Tuning a minibinder against a DUF6933 protein

The target is a DUF6933 domain-containing protein from Nitrospirota.

Target sequence: MRIIHCTKKLLKELDVSLVEPDKIPQPTEGLGNWYANLLRIDRRKCLLFTNEKSLYTFLIPKVLKANLKNIEEEFLIHLSYNLQNEGFGLEVINKIMQEYQEIGFAKTSNRQVLGSMNEFAFQYEVLIEQKEGLENIRILELNKHINRTIMGALKYKYPIEALRNLLKSH

Starting binder sequence: MSKEELYEKVLEKMLEKFNKSDKAQYLSDKEKEKQEALLAFLAPFLLERFGQRFIDRVESGSFDRIFDF

Every structure and binding outcome here is a prediction, with no laboratory measurement behind it.

1. Q: The starting binder is the first template. Its A37 grazes target L90, and its L42 rests against target S80. What do A37S and L42Q do?
A: The predicted effect is strongly negative. S37 still grazes target L90, while Q42 hydrogen-bonds to target S80. That bond may not repay the cost of taking a polar group out of water.

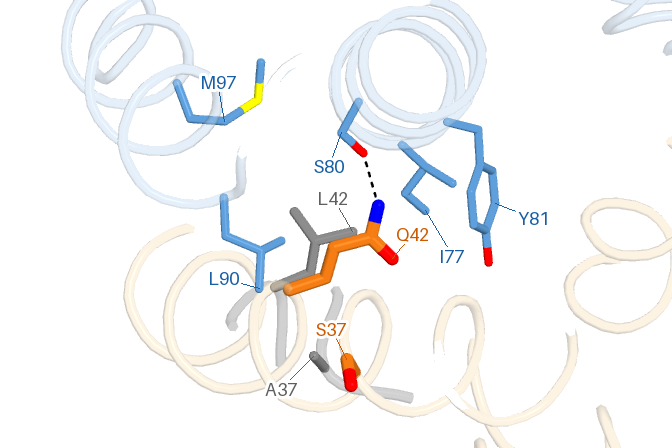
L42Q and A37S, with old side chains gray, new ones orange, and target residues including S80 and L90 blue. Here and below, any dashes link polar atoms that lie close in one sampled model; some don't hold up in repeat predictions, and the text doesn't count them.

2. Q: Binder F41 touches target N94 and M97, L42 touches target S80, and F69 meets target Y81 and L140. How do F41Y, L42E and F69M fare?
A: The variant is a far poorer predicted binder. Y41 adds a bond to target N94's backbone, E42 bonds to target S80, and M69 also reaches target H78 and I139. Partly burying E42's charge may outweigh these gains.

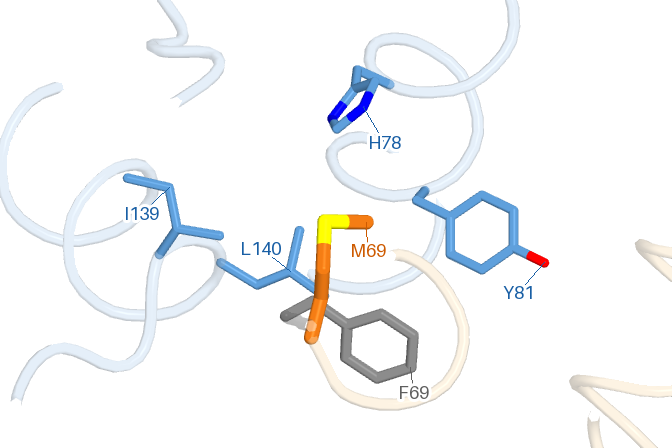
F69M beside target H78, Y81, I139 and L140.

3. Q: In binder helix 3, L38 nestles among target S80, Y81, Q84, L90 and I93, and F41 covers target N94 and M97. What follows from L38V and F41T?
A: Predicted binding is about unchanged, so the template stays. V38 keeps target S80, Y81 and Q84, while T41 only skims the surface. Bulk seems dispensable at these positions.

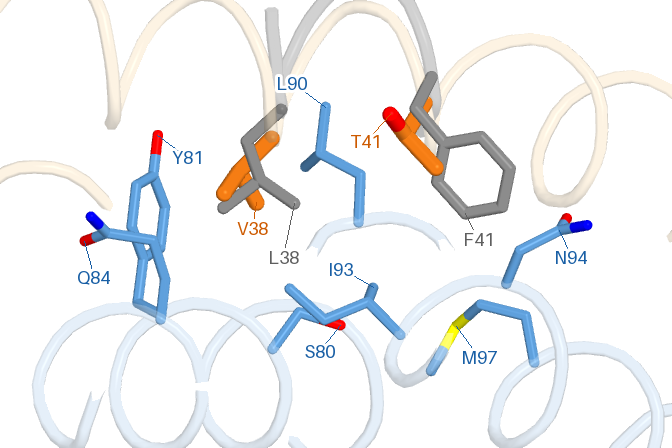
L38V and F41T with target Y81, Q84, L90 and N94.

4. Q: Binder A37 brushes target L90, and L46 lies against target L76 and I77. What about A37E with L46I?
A: By the model, this design is much less likely to bind. E37 now presses on target L90, and I46 keeps leucine's partners. The contacts don't explain the drop, though charge beside a hydrophobic residue or beta-branching within a helix could be costly.

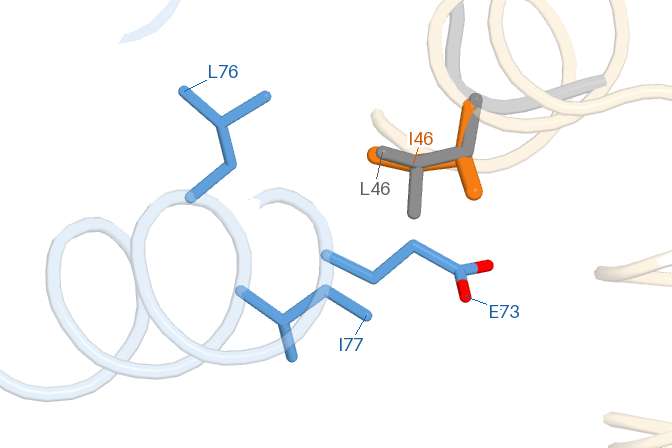
L46I near target E73, L76 and I77.

5. Q: Binder L38 sits by target Y81 and Q84, F50 covers target E72, E73 and L76, and R53 grazes target N70 and E73. What comes of L38Y, F50H and R53K?
A: Predicted binding falls sharply. Y38 bonds to target S80 but leaves target Q84 and I93, H50 keeps only target E73, and K53 stays peripheral. Lost nonpolar packing is a plausible cause.

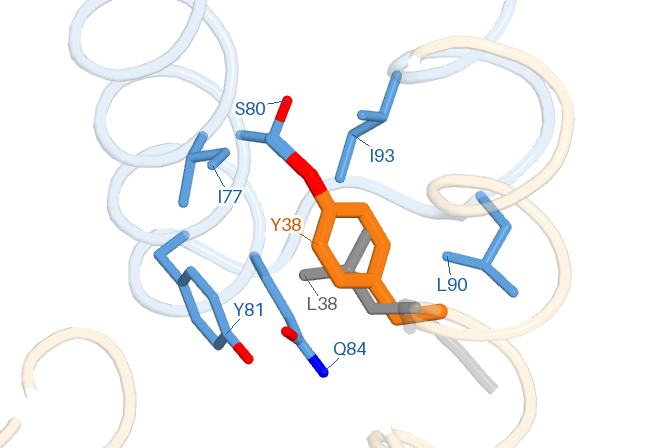
L38Y among target S80, Y81, Q84 and L90.

6. Q: Binder L38 and L42 both touch target S80, with L38 extending to target L90 and I93. How does the model treat L38I and L42K?
A: It finds binding far less likely and cannot place the binder reliably. There are no new contacts to interpret, but lysine may be another poor match for a sheltered site.

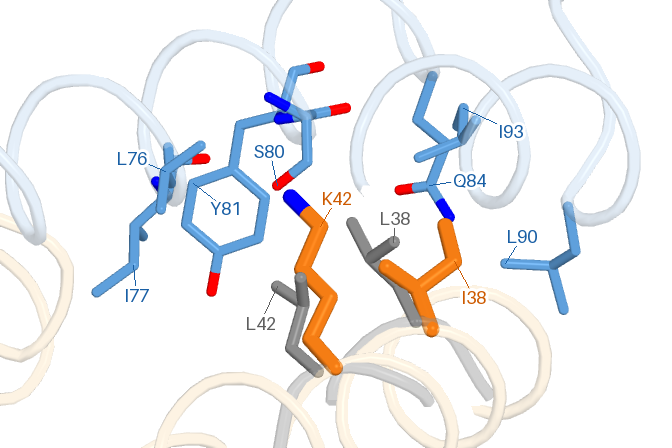
L38I and L42K, overlaid on the template's pose, near target S80 and Y81.

7. Q: Binder F45 leans on target M97, while R53 in helix 4 just reaches target N70 and E73. What happens with F45Y and R53K?
A: This is a better predicted binder and becomes the template. Y45 keeps target M97, bonds to its backbone and adds target L76, while K53 makes only glancing contact. The tyrosine hydroxyl may anchor an already packed ring, though neither substitution is tested alone.

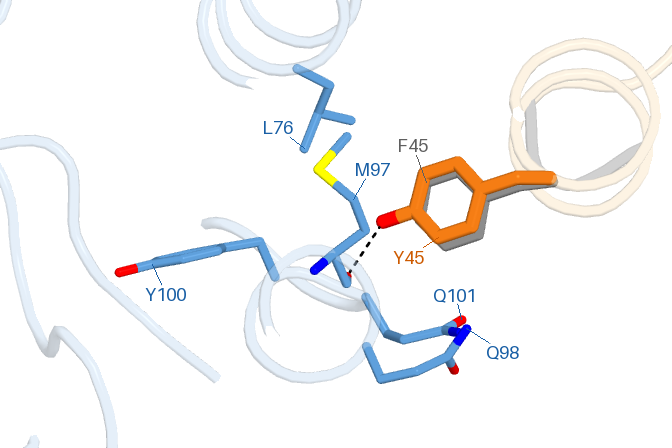
F45Y with target L76, M97 and Q101.

8. Q: Binder L42 now skims target S80 and M97. R49 salt-bridges target E72 and bonds to the target backbone at Y100 and Q101, as R65 does at P61's neighbour K62. What do L42N, R49W and R65Y bring?
A: The predicted effect is large and negative, leaving no trustworthy binding geometry. Removing the arginines probably sacrifices polar anchors, and position 42 again turns polar.

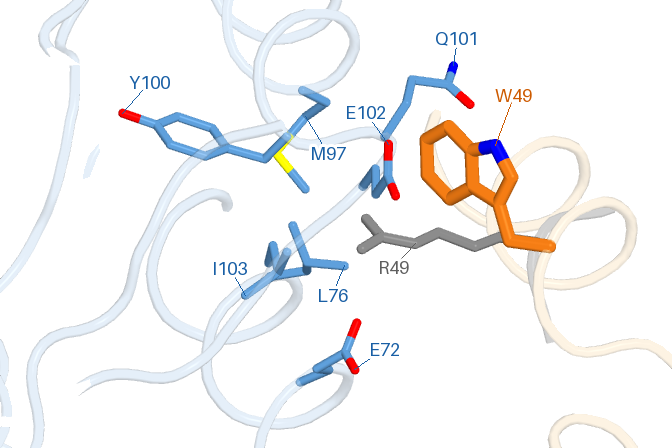
R49W, overlaid on the template's pose, near target E72, Y100 and Q101.

9. Q: Binder Y26 grazes target R138, R57 touches target N70 and salt-bridges target E73 and E74, and terminal F69 meets target Y81 and L140. What about Y26R, R57M and F69I?
A: The model finds binding more likely, and all three enter the template. M57 lies against target N70 and E73, I69 keeps phenylalanine's partners, and R26 sits near the like-charged target R138. Binder K53 now bonds to target N70 and salt-bridges target E73, so this rearrangement may offset any repulsion.

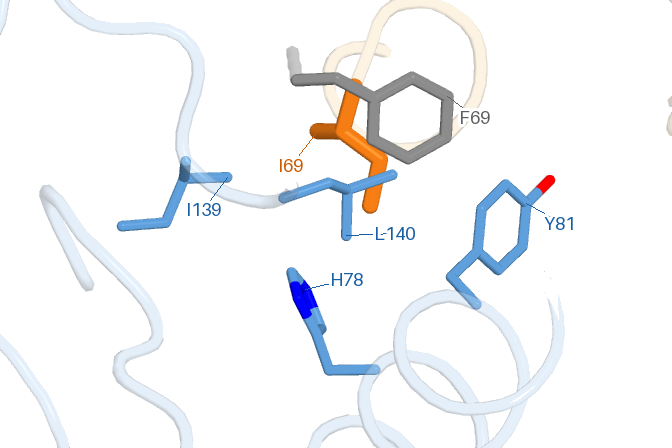
F69I beside target Y81, I139 and L140.

10. Q: Binder F50 covers target E72, E73 and L76, whereas S60 and D68 have no lasting target contact. Where do F50Y, S60D and D68Y lead?
A: The predicted effect is neutral, and none is kept. Y50 adds a hydrogen bond to target E72, while D60 and Y68 stay off the interface. The new bond may merely replace one to water.

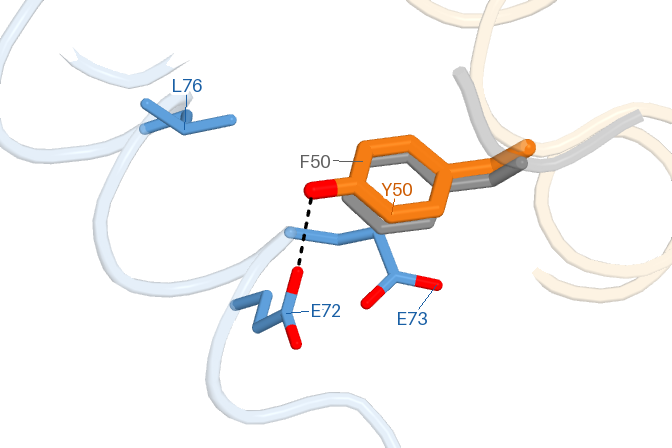
F50Y with target E72, E73 and L76.

11. Q: In binder helix 5, R65 salt-bridges target E74 and bonds to the target backbone at P61 and K62, while I66 touches target I77, H78 and Y81. How do R65N and I66V perform?
A: They give a much poorer predicted binder. V66 keeps the same partners, but N65 offers only a hydrogen bond to target E74. Asparagine probably lacks the reach and charge needed here.

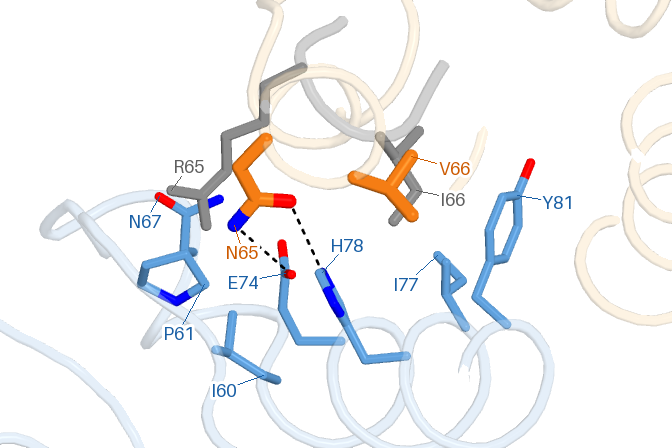
R65N and I66V near target P61, E74, I77 and Y81.

12. Q: Binder F41 rests on target N94 and M97, and F50 on target E72, E73 and L76. What results from F41N and F50H?
A: Binding becomes far less likely, by the model. N41 bonds to target N94 and touches target L90, while H50 engages only target E73, with a hydrogen bond. Since round 3 tolerates a small polar residue at 41, F50H is the likelier cause.

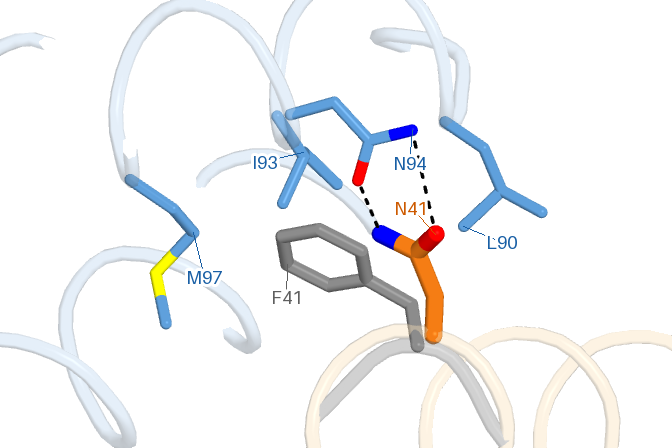
F41N among target L90, I93, N94 and M97.

13. Q: Binder L39 brushes target Y81, and L42 now lies against it. What do L39F and L42R change?
A: The predicted effect is heavily negative. The binder shifts, with F39 making a backbone hydrogen bond to target Y81 and R42 bonding to target S80 and N94. Binder K34 and Q35 lose their bonds to target Q84, perhaps because accommodating arginine displaces the helix.

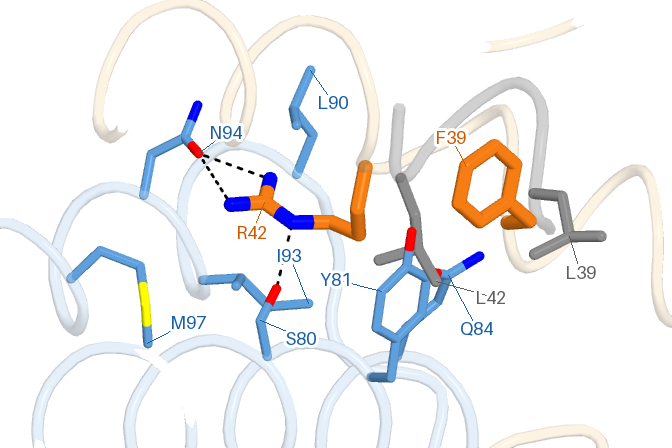
L42R and L39F near target S80, Y81 and N94, with the old binder overlaid on the new pose.

14. Q: In binder helix 3, P44 has no stable target contact, and F50 touches target E72, E73 and L76. What is the effect of P44G and F50Y?
A: The predicted effect is positive, and both join the template. Y50 bonds to target E72 while keeping target E73 and L76, and G44 stays off the interface. As F50Y brings no gain in round 10's combination, removing proline may help by relaxing the helix.

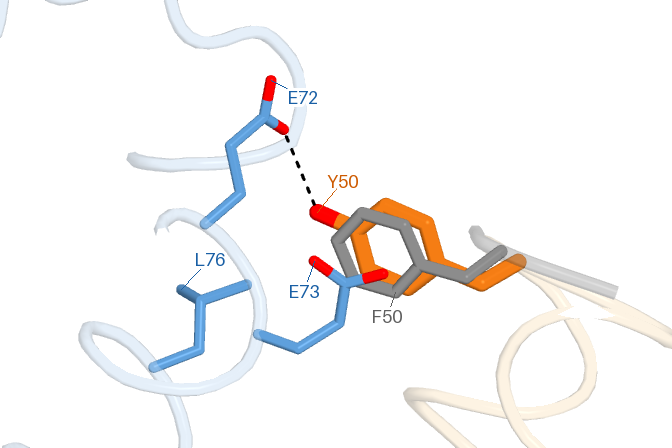
F50Y beside target E72, E73 and L76.

15. Q: Binder K34 and S62 make backbone hydrogen bonds with target Q84 and N67, respectively, and I66 touches target I77 and Y81. How about K34Q, S62A and I66V?
A: Predicted binding holds steady, and the template is retained. Q34 keeps its bond, A62 loses its own, and V66 meets target I77, H78 and Y81. Valine seems acceptable, which points to R65N in round 11.

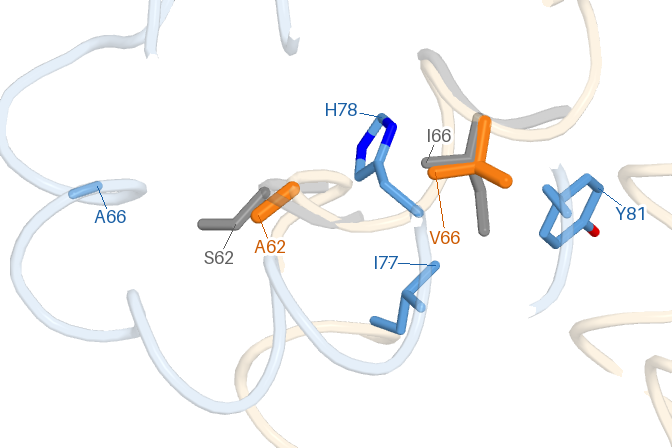
I66V and S62A with target A66, I77, H78 and Y81.

16. Q: Binder Y50 bonds to target E72 and covers target E73 and L76, while K53 bonds to target N70 and salt-bridges target E73. What follows Y50H and K53F?
A: A far poorer predicted binder results. H50 loses lasting contact, and F53 rests on target N70 and E73 without polar bonds. Both may matter, though every variant with H50 has fared badly in the model.

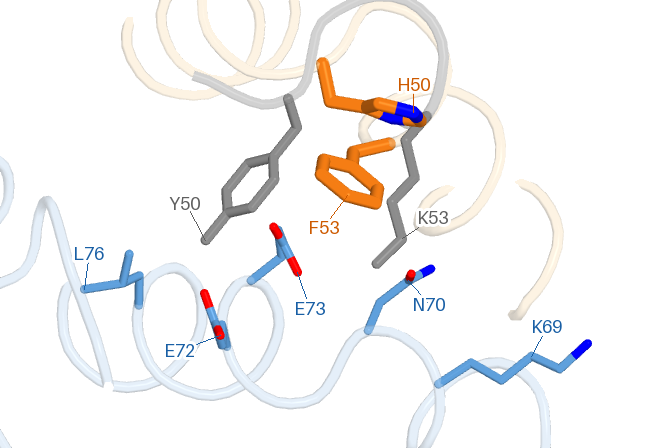
K53F and Y50H near target N70, E72, E73 and L76.

17. Q: Binder K53 engages target N70 and E73, and F63 in helix 5 sits against target I77. What happens with K53Q and F63N?
A: The model makes binding much less likely and settles on no dependable arrangement. Losing a salt bridge along with a ring that may also support the binder's fold could account for this.

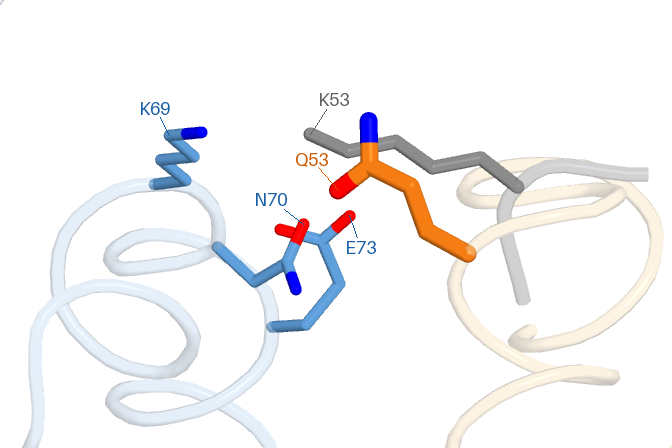
K53Q, overlaid on the template's pose, near target K69, N70 and E73.

18. Q: Binder S60 and D68 make no persistent target contact. What do S60D and D68Y do as a pair?
A: Predicted binding is essentially the same, so neither is adopted. Both new residues stay clear of the target, which probably explains the tolerance.

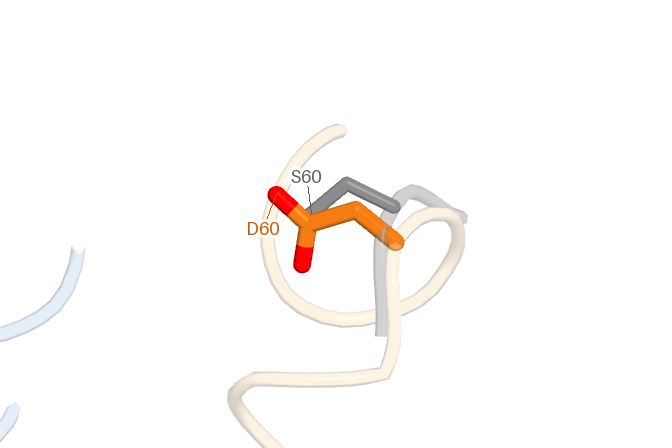
S60D, with no target residue close enough to draw.

The best design comes from round 14 and is a far better predicted binder than the start, with a confidently modelled interface. It carries Y26R, P44G, F45Y, F50Y, R53K, R57M and F69I.

Final binder sequence: MSKEELYEKVLEKMLEKFNKSDKAQRLSDKEKEKQEALLAFLAGYLLERYGQKFIDMVESGSFDRIFDI

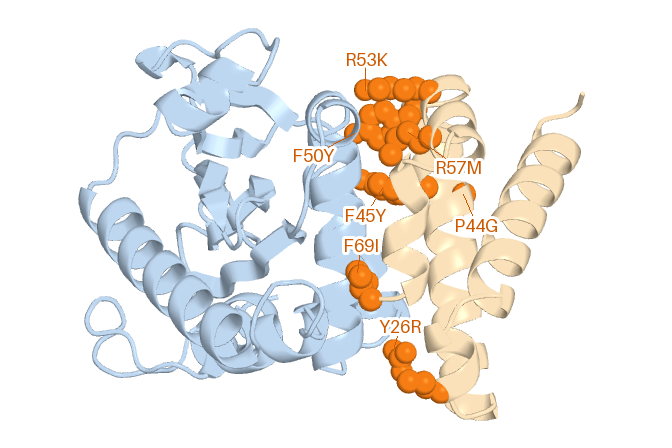
The final complex, with the target pale blue, the binder pale orange and substituted side chains as orange spheres.

What does this target want? Along binder helix 3, the predictions favor a nonpolar face, with L38, L42 and L46 covering the target surface around I77 and Y81. They favor rings that both pack and hydrogen-bond: Y45 at target M97, and Y50 at target E72 and L76. Long positive side chains suit the acidic patch, pairing binder R49, K53 and R65 with target E72, E73 and E74, respectively. Hydrophobic binder F63, I66 and I69 extend the interface over target I77, Y81 and L140.

Binder positions 34, 60, 62 and 68 appear forgiving, as do valine at 38 or 66 and threonine at 41. The predictions disfavor polar or charged residues at 42, histidine at 50, and removing the positive charge at 49, 53 or 65, although each warning rests on combined substitutions. A new hydrogen bond looks most useful when the packing around it is preserved.